Q: The target is an acyltransferase from Hymenobacteraceae: MKIIEPATTEQFEQYYRLRYQALREPWGQPEGSERLDDDASAIHAMLMNDAGEAVGVCRLHLNTLQEGQLRLMGIRKDQQGKQLGNKLIRYLEERARALGAERMTLEARDYAVNFYRRNGYEVVEKTYLLFGSIQHYRMAKQL

The starting antibody Fv is: VH: EVTLKESGPALVKPTQTLTLTCTFSGFSLDTPGYYVGWIRQPPGKALEWLANIYANDEKKYNPSLKNRLTISKDTSKNQVVLTMTNMDPVDTATYYCARGISHIIDVWGQGTMVTVSS VL: DIQMTQSPSSLSASVGDRVTITCLASEDIDNKLAWYQQKPGKAPKLLIYAASTLYSGVPSRFSGSGSGTDYTLTISSLQPEDFATYYCQQSYDTPFTFGGGTKVEIK

Predicted complex (target, then binder):
């Protein structure tokens, strides 16, 4: 498995399709809800299997020049529970370090908090409720 | 050191097409991270954002000028080019290019004054 | 479009005064707000970004505050070199609009 930053139309189609299927479709959200207005300025990572299929996605942006944020981590359903999200976290943390970031934050869905803890993140505060049902927690890590 | 410098004509006639080049150094548009934008300022007036171009070649334009603006890049030359068609005297302004990352625009070029006059 | 209403449009103050400039967004911009300083004939310089984060090398007398739609730039003790025009800008949604500017004149 390898990580790429999507660059071609076809790679972005795979990237956004997986983001939708993992993070929007299960909650009945419409097509297009997987896109953020600031995606153009973010750094996107896609985990590819040996068959060239996307199995994981995540994005990075900077809240400040010292603080990076991970968003929209999604793992393909048949690949969940295989620790593949760790690879995306490590990749994007290194991209953040290269840009001068000293710390990372994220908004974890309630069911993903323990996953991020295993990656060195700690809960800072309870934040917001997505789609009326999904509690989020702000988590942080020093780089 | 990060620098950006605008170049192009100081004078254009009404209806002509303006072409401005931003030459930058100290960063790259080869991979995602940084982007370059254009902002203008008519004499004595407020700043107006025009367009951004991102490393993945995505482009964003001010909707009020979308029909008149084209932005492109040549990453091998560290250049971004802005083209604005059908120039009018009201487009007289100082034109700046600037570097951005995420929601932050941190380094600006010195600007180039463009006068649109018969 | 998100409109940025900046006030006052100009002010005169003495060296040492506390100066406050406000910027009102027509909708919530989620702290995606920057403040720039521009001196005559020069390009803008970034002072504050993310509403309250001081840019590297900017004197600590400058500070930003606010959230939602209401934002403020404060100069705690005005210096002679602070004579300039100040602009806010939102980076939340396109077009990335600027405020109309505040010209600060030293008495």
């Amino acid at each position: 498995m390898k990580i790429i930053e999507p660059a071609t139309t076809e790679q972005f189609e795979q990237y956004y399709r997986l983001r939708y299927q993992a993070l929007r479709e299960p909650w009945g959200q419409p097509e297009g809800s997987e896109r953020l207005d600031d995606d153009a300025s973010a750094i996107h990572a896609m985990l590819m299997n040996d068959a060239g299929e996307a199995v994981g996605v995540c994005r990075l942006h900077l809240n400040t020049l010292q603080e990076g944020q991970l968003r929209l981590m999604g793992i393909r359903k048949d690949q969940q529970g295989k620790q593949l999200g760790n690879k995306l976290i490590r990749y994007l943390e290194e991209r953040a370090r290269a840009l001068g970031a000293e710390r990372m934050t994220l908004e974890a869905r309630d069911y993903a908090v323990n996953f991020y803890r295993r990656n060195g993140y700690e809960v800072v505060e309870k934040t917001y409720l997505l789609f009326g049902s999904i509690q989020h927690y702000r988590m942080a890590k020093q780089l | 050191e990060v620098t950006l410098k605008e170049s192009g004509p100081a004078l254009v006639k009404p209806t002509q097409t303006l072409t401005l080049t931003c030459t930058f150094s100290g960063f790259s548009l080869d991979t995602p991270g940084y982007y370059v934008g254009w902002i203008r300022q008519p004499p004595g007036k407020a700043l107006e954002w025009l367009a951004n171009i991102y490393a993945n070649d995505e482009k964003k334009y001010n909707p009020s000028l979308k029909n008149r603006l084209t932005i492109s890049k040549d990453t091998s030359k560290n250049q971004v080019v802005l083209t604005m068609t059908n120039m009018d005297p009201v487009d007289t302004a100082t034109y700046y290019c600037a570097r951005g990352i995420s929601h932050i625009i941190d380094v600006w070029g010195q600007g180039t004054m463009v006068t649109v006059s018969s | 479009d998100i409109q940025m209403t900046q006030s006052p449009s100009s002010l005169s103050a003495s060296v040492g005064d506390r100066v406050t400039i406000t910027c009102l967004a027509s909708e919530d911009i989620d702290n995606k707000l920057a403040w720039y300083q521009q001196k005559p004939g020069k390009a803008p310089k970034l002072l504050i970004y993310a509403a309250s984060t001081l840019y590297s090398g900017v004197p600590s007398r400058f500070s930003g505050s606010g959230s939602g739609t209401d934002y403020t730039l404060t100069i705690s003790s005005l210096q002679p070199e602070d004579f300039a025009t100040y602009y806010c800008q939102q980076s939340y949604d396109t077009p990335f609009t600027f405020g109309g500017g505040t010209k600060v004149e030293i008495k």

A: Every structure and every effect on binding here is a computational judgment of a modelled interface, not a measurement.

Q: With each chain numbered sequentially, what do heavy-chain G33D and S102R do together with light-chain T53S?

A: Ser102 packs against target Leu62 and hydrogen-bonds to its backbone. Gly33 grazes target Ser41 and Ile43, and Thr53 grazes target Thr64. Predicted binding is sharply reduced, and the antibody has no reliable placement. Two new charges may fit poorly near hydrophobic residues, though no mutation is isolated.

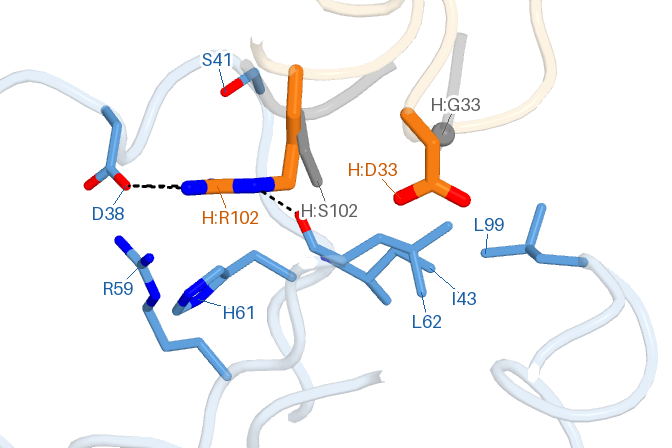
Heavy-chain S102R and G33D near target Ser41, Ile43 and Leu62, with old side chains gray, new ones orange and target residues blue. Only one of the repeated predictions is pictured each time, with dashes for its possible hydrogen bonds; the discussion ignores those that don't recur across predictions.

Q: What about heavy-chain Y54V?

A: Tyr54, in CDR-H2, rests against target Ala40 and Ser41. The mutation is computed to be strongly unfavorable, leaving the pose uncertain. Valine probably cannot reach the loop that the ring covers.

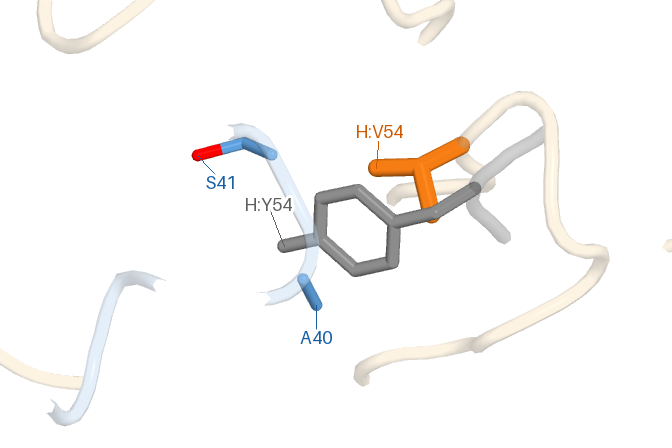
Heavy-chain Y54V beside target Ala40 and Ser41.

Q: And heavy-chain S102V with light-chain A50Y?

A: Ser102 bonds to the target's Leu62 backbone, while Ala50 just brushes target Asn63. The pair is predicted to diminish binding greatly, and no dependable pose emerges. Losing serine's hydroxyl or crowding in a tyrosine could be responsible.

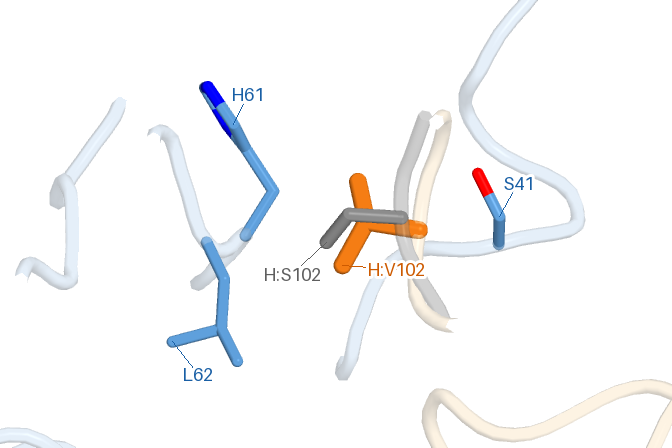
Heavy-chain S102V near target Ser41, His61 and Leu62.

Q: How does heavy-chain H103Y fare?

A: His103, in CDR-H3, touches target Asp38 and hydrogen-bonds to it. The predicted effect is strongly negative. The antibody shifts, with Tyr103 bonding to the backbone of target Leu62 and Asn63, while heavy-chain Tyr35 and Tyr54 lose target Ser41 and Ala40, respectively. The larger ring apparently cannot take histidine's place beside the aspartate.

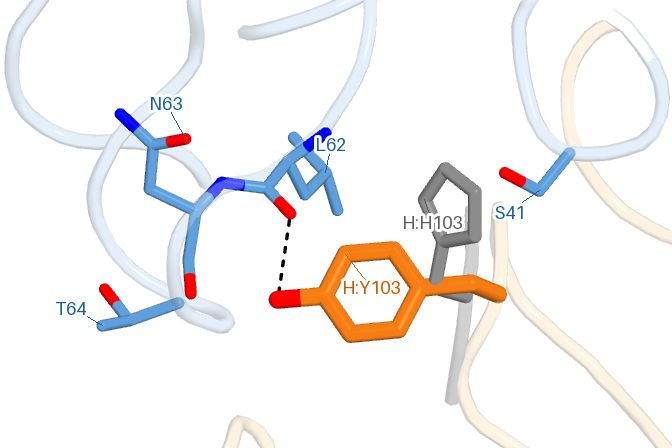
Heavy-chain H103Y near target Leu62 and Asn63, with the old binder laid onto the new pose.

Q: What happens with heavy-chain P32F and S102Q?

A: Pro32, in CDR-H1, lies against target Ile43, and its backbone bonds to target Arg95. Ser102 holds target Leu62. Predicted binding is greatly reduced, with no trustworthy pose. Both replacements are larger, so crowding is plausible.

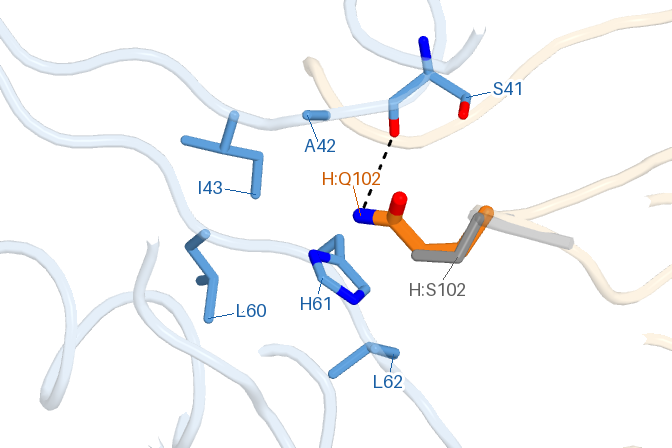
Heavy-chain S102Q near target Ile43, His61 and Leu62.

Q: And heavy-chain P32I with G33Y?

A: Pro32 contacts target Ile43 and Arg95, and Gly33 skims target Ser41 and Ile43. This step is computed to be highly unfavorable. Tyr33 reaches target Leu62 and Leu99, but Ile32 makes only glancing contacts, the pose moves, and heavy-chain Tyr34, Tyr35 and Tyr54 each lose a packing partner. The added bulk may displace the existing interface.

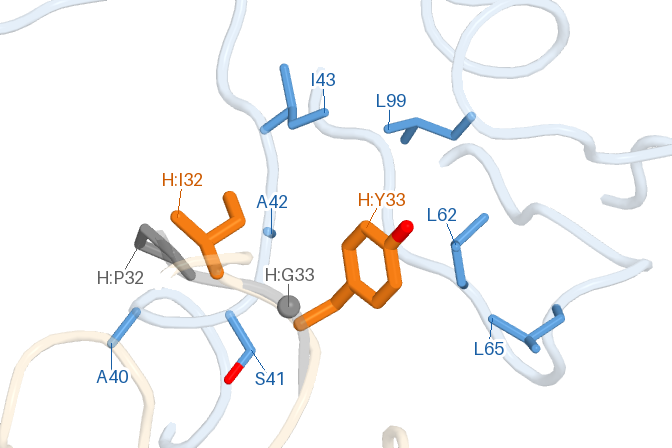
Heavy-chain P32I and G33Y near target Ile43, Leu62 and Leu99, with the old binder superimposed on the new pose.

Q: What of heavy-chain Y54Q and I101F?

A: Tyr54 covers target Ala40 and Ser41, and Ile101 sits against target Leu62 and Leu99. The predicted effect is large and negative, and the complex cannot be modelled with confidence. Losing the Tyr54 ring may be enough, as Y54V suggests, so phenylalanine's role is unclear.

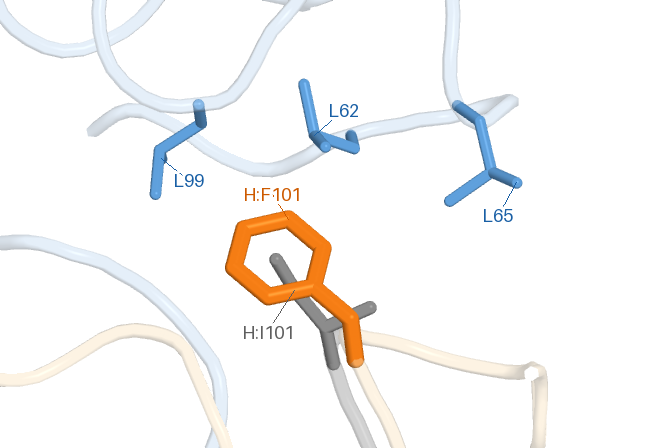
Heavy-chain I101F among target Leu62, Leu65 and Leu99.

Q: What do heavy-chain P32A and G33M do?

A: Pro32 meets target Ile43 and Arg95, while Gly33 hardly touches the target. Predicted binding is essentially unchanged, so the starting design remains the baseline. Met33 spreads over target Ile43, Leu60, His61, Leu62 and Leu99, but heavy-chain Tyr34 and Ile101 lose that last leucine, and Ala32 lacks the bond to target Arg95. New contacts seem merely to replace old ones.

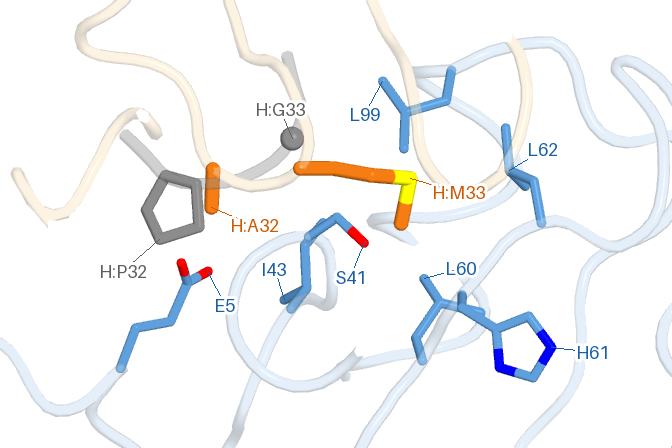
Heavy-chain G33M and P32A near target Ile43, Leu62 and Leu99.

Q: And heavy-chain P32S alone?

A: It replaces the proline lying on target Ile43 and bonding to target Arg95. The mutation is predicted to boost binding and enters the baseline. Ser32 keeps the backbone bond but gives up the packing. A small, polar, more flexible residue may suit this spot near target Glu5 and Arg95, though the contacts do not establish why.

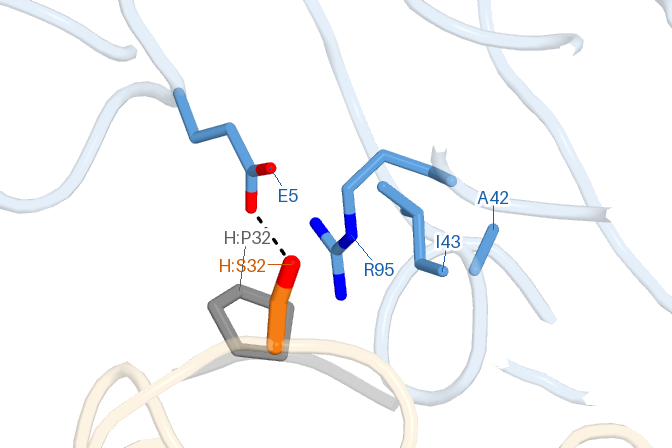
Heavy-chain P32S near target Glu5, Ile43 and Arg95.

Q: How about heavy-chain Y35V, E58D and D106S?

A: Tyr35 leans on target Ser41 and Glu58 on target Ala40, while Asp106 grazes target Leu65. Together the mutations are predicted to diminish binding severely, with no reliable pose. All three shorten side chains, perhaps withdrawing support from the target's loops.

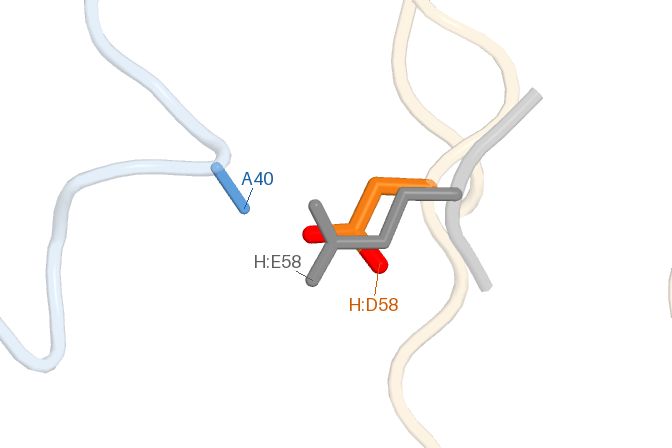
Heavy-chain E58D beside target Ala40.

Q: What about heavy-chain D57F with light-chain Y49H?

A: Asp57 has no lasting target contact. Tyr49, a framework residue, packs against target Thr64 and Leu65 and bonds to the latter's backbone. Predicted binding is improved, and both mutations join the baseline. His49 keeps the same contacts and Phe57 makes no steady ones, so the contacts leave this gain unexplained.

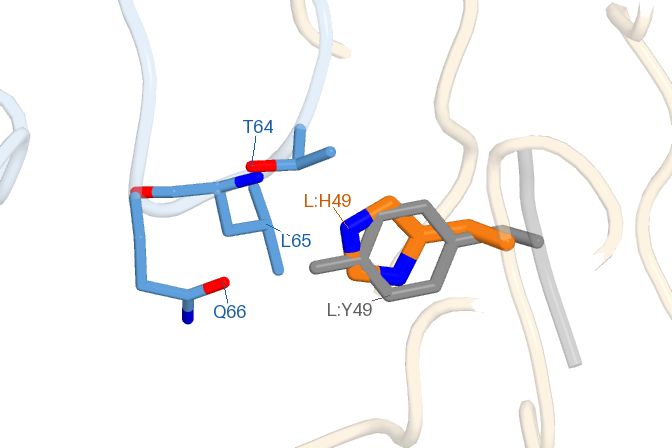
Light-chain Y49H beside target Thr64, Leu65 and Gln66.

Q: And heavy-chain T31I, A55L and K59N?

A: None of the old residues touches the target consistently. The step is computed to be favorable, and all three mutations carry forward. Ile31 only brushes target Arg95, but heavy-chain Phe57 now settles against target Phe12, Asp39 and Ala40, while heavy-chain Glu58 loses that alanine. The mutations may act indirectly, by repositioning CDR-H2.

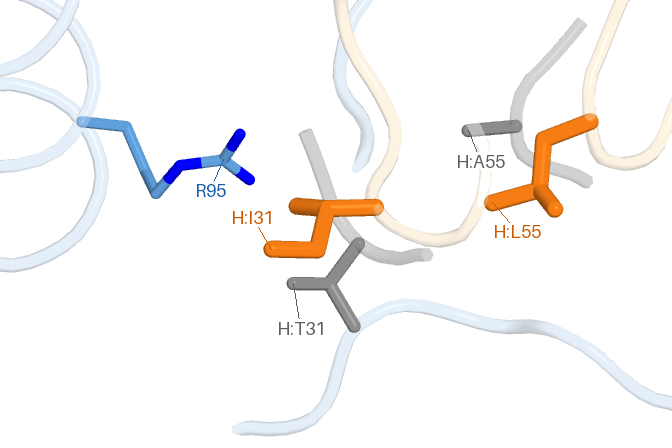
Heavy-chain T31I and A55L, with target Arg95.

Q: What does reverting with heavy-chain F57D and light-chain H49Y do?

A: Phe57 now contacts target Phe12, Asp39, Ala40 and His44, and His49 holds target Thr64 and Leu65. Predicted binding is reduced, so the baseline stands. Tyr49 makes the same contacts as histidine, whereas Asp57 keeps none. That points to the lost aromatic packing, although the two mutations are not separated.

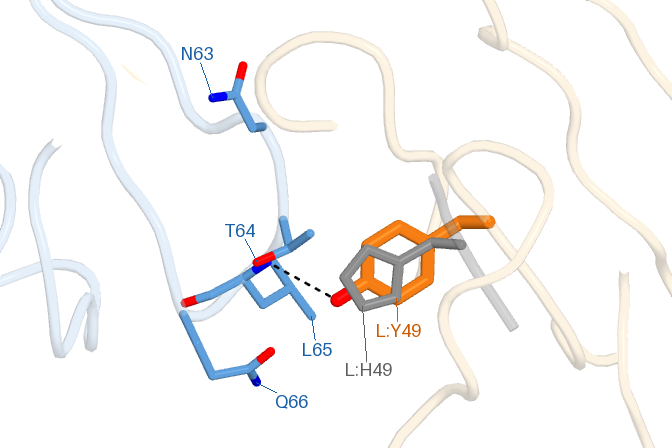
Light-chain H49Y near target Thr64 and Leu65.

Q: And heavy-chain K60R?

A: Lys60 hydrogen-bonds to the backbone of target Asp37. The predicted effect is about neutral, and lysine stays. Arginine makes the same bond, suggesting that either long, positive side chain serves.

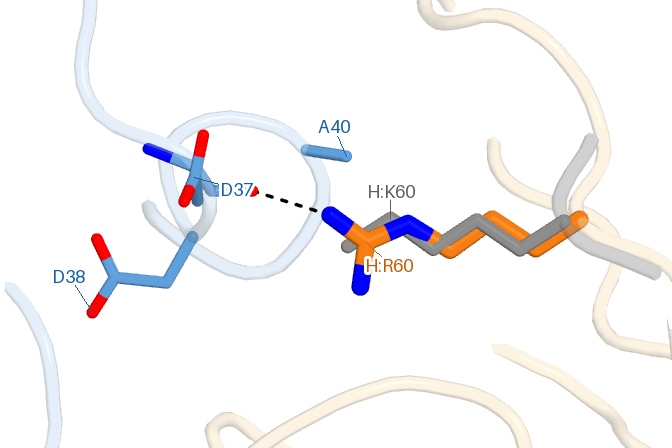
Heavy-chain K60R near target Asp37 and Asp38.

Q: What comes of heavy-chain G33L and S102F with light-chain T53Q?

A: Gly33 skims target Ser41 and Ile43, Ser102 bonds to target Leu62, and Thr53 now packs against target Thr64. The combination is computed to be very unfavorable. Gln53 keeps its contact, and Leu33 and Phe102 both reach target Ile43 and Leu99. However, Phe102 lacks serine's hydrogen bond, heavy-chain Ser32 loses its baseline bonds to target Glu5 and Arg95, and heavy-chain Tyr34 loses target Leu99. Extra hydrophobic contact apparently cannot repay those losses.

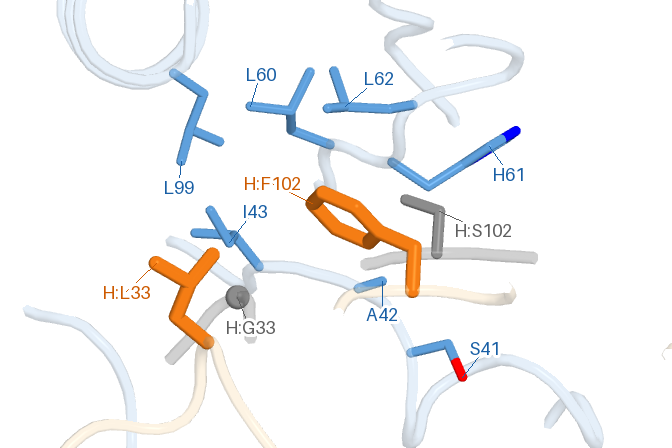
Heavy-chain S102F and G33L near target Ile43, Leu62 and Leu99.

Q: How do heavy-chain S102T and I104S fare with light-chain Y55I?

A: Ser102 holds target Leu62, Ile104 covers target Thr64 and Leu65, and Tyr55 also rests on target Leu65. Predicted binding is much reduced. Thr102 preserves serine's contacts, but Ser104 loses touch and Ile55 scarcely reaches the target. Uncovering target Leu65 is the likelier cause.

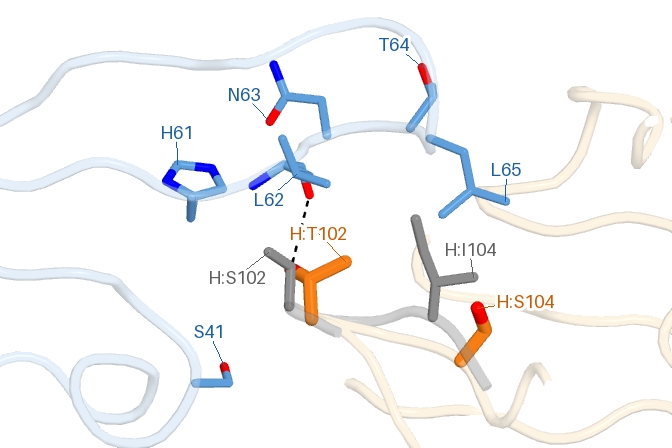
Heavy-chain S102T and I104S near target Leu62, Thr64 and Leu65.

Q: And heavy-chain Y54S, N56Q and F57V?

A: Tyr54 meets target Ala40 and Ser41, Asn56 meets target Ala7 and Phe12, and Phe57 spans target Phe12, Asp39, Ala40 and His44. The predicted effect is strongly negative. Gln56 gains bonds to the backbone of target Pro6 and His44, but Ser54 has no steady contact and Val57 retains only target Ala40. Removing two rings probably outweighs the new bonds.

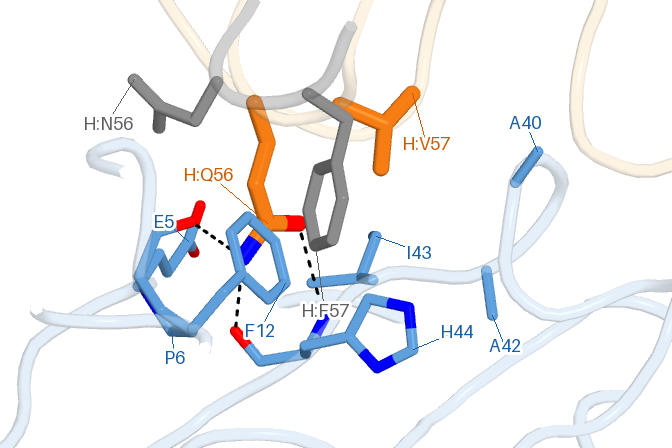
Heavy-chain N56Q and F57V near target Phe12, Ala40 and His44, with the old binder overlaid on the new pose.

Q: Which design is best overall?

A: It carries heavy-chain T31I, P32S, A55L, D57F and K59N, plus light-chain Y49H. Predicted binding is greatly improved over the start, and the interface is modelled with confidence. Its sequence is: VH: EVTLKESGPALVKPTQTLTLTCTFSGFSLDISGYYVGWIRQPPGKALEWLANIYLNFENKYNPSLKNRLTISKDTSKNQVVLTMTNMDPVDTATYYCARGISHIIDVWGQGTMVTVSS VL: DIQMTQSPSSLSASVGDRVTITCLASEDIDNKLAWYQQKPGKAPKLLIHAASTLYSGVPSRFSGSGSGTDYTLTISSLQPEDFATYYCQQSYDTPFTFGGGTKVEIK

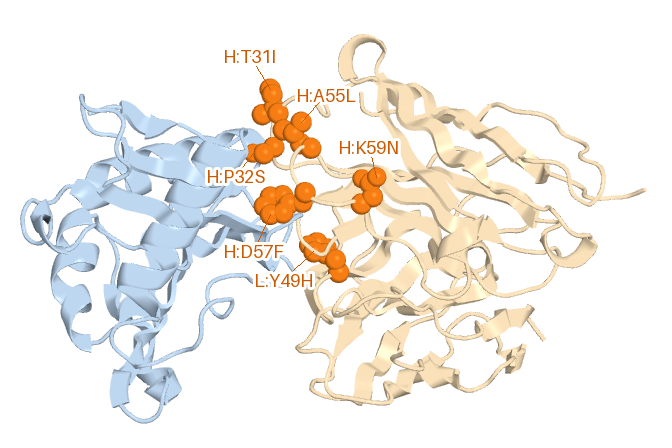
The whole final complex, with the target pale blue, the binder pale orange and side chains that differ from the start as orange spheres.

Q: What does this target want from a binder?

A: The predictions favor heavy-chain aromatics, Tyr35, Tyr54 and Phe57, over the surface formed by target Phe12, Ala40 and Ser41. They also favor hydrophobic cover for the target's leucines: heavy-chain Tyr34 and Ile101 on Leu99, and heavy-chain Ile104 with light-chain His49 and Tyr55 on Leu65.

The preferred heavy-chain hydrogen bonds run from Ser32 to target Glu5 and Arg95, from Ser102 to target Leu62, from His103 to target Asp38, and from lysine or arginine at 60 to target Asp37.

The predictions argue against shrinking the contacting rings or putting tyrosine at heavy-chain 103. Every step that enlarges heavy-chain Ser102 is also computed to be unfavorable, though each includes other mutations. Bulk at heavy-chain 33 is at best neutral in the combinations tried, apparently because its new contacts displace existing ones.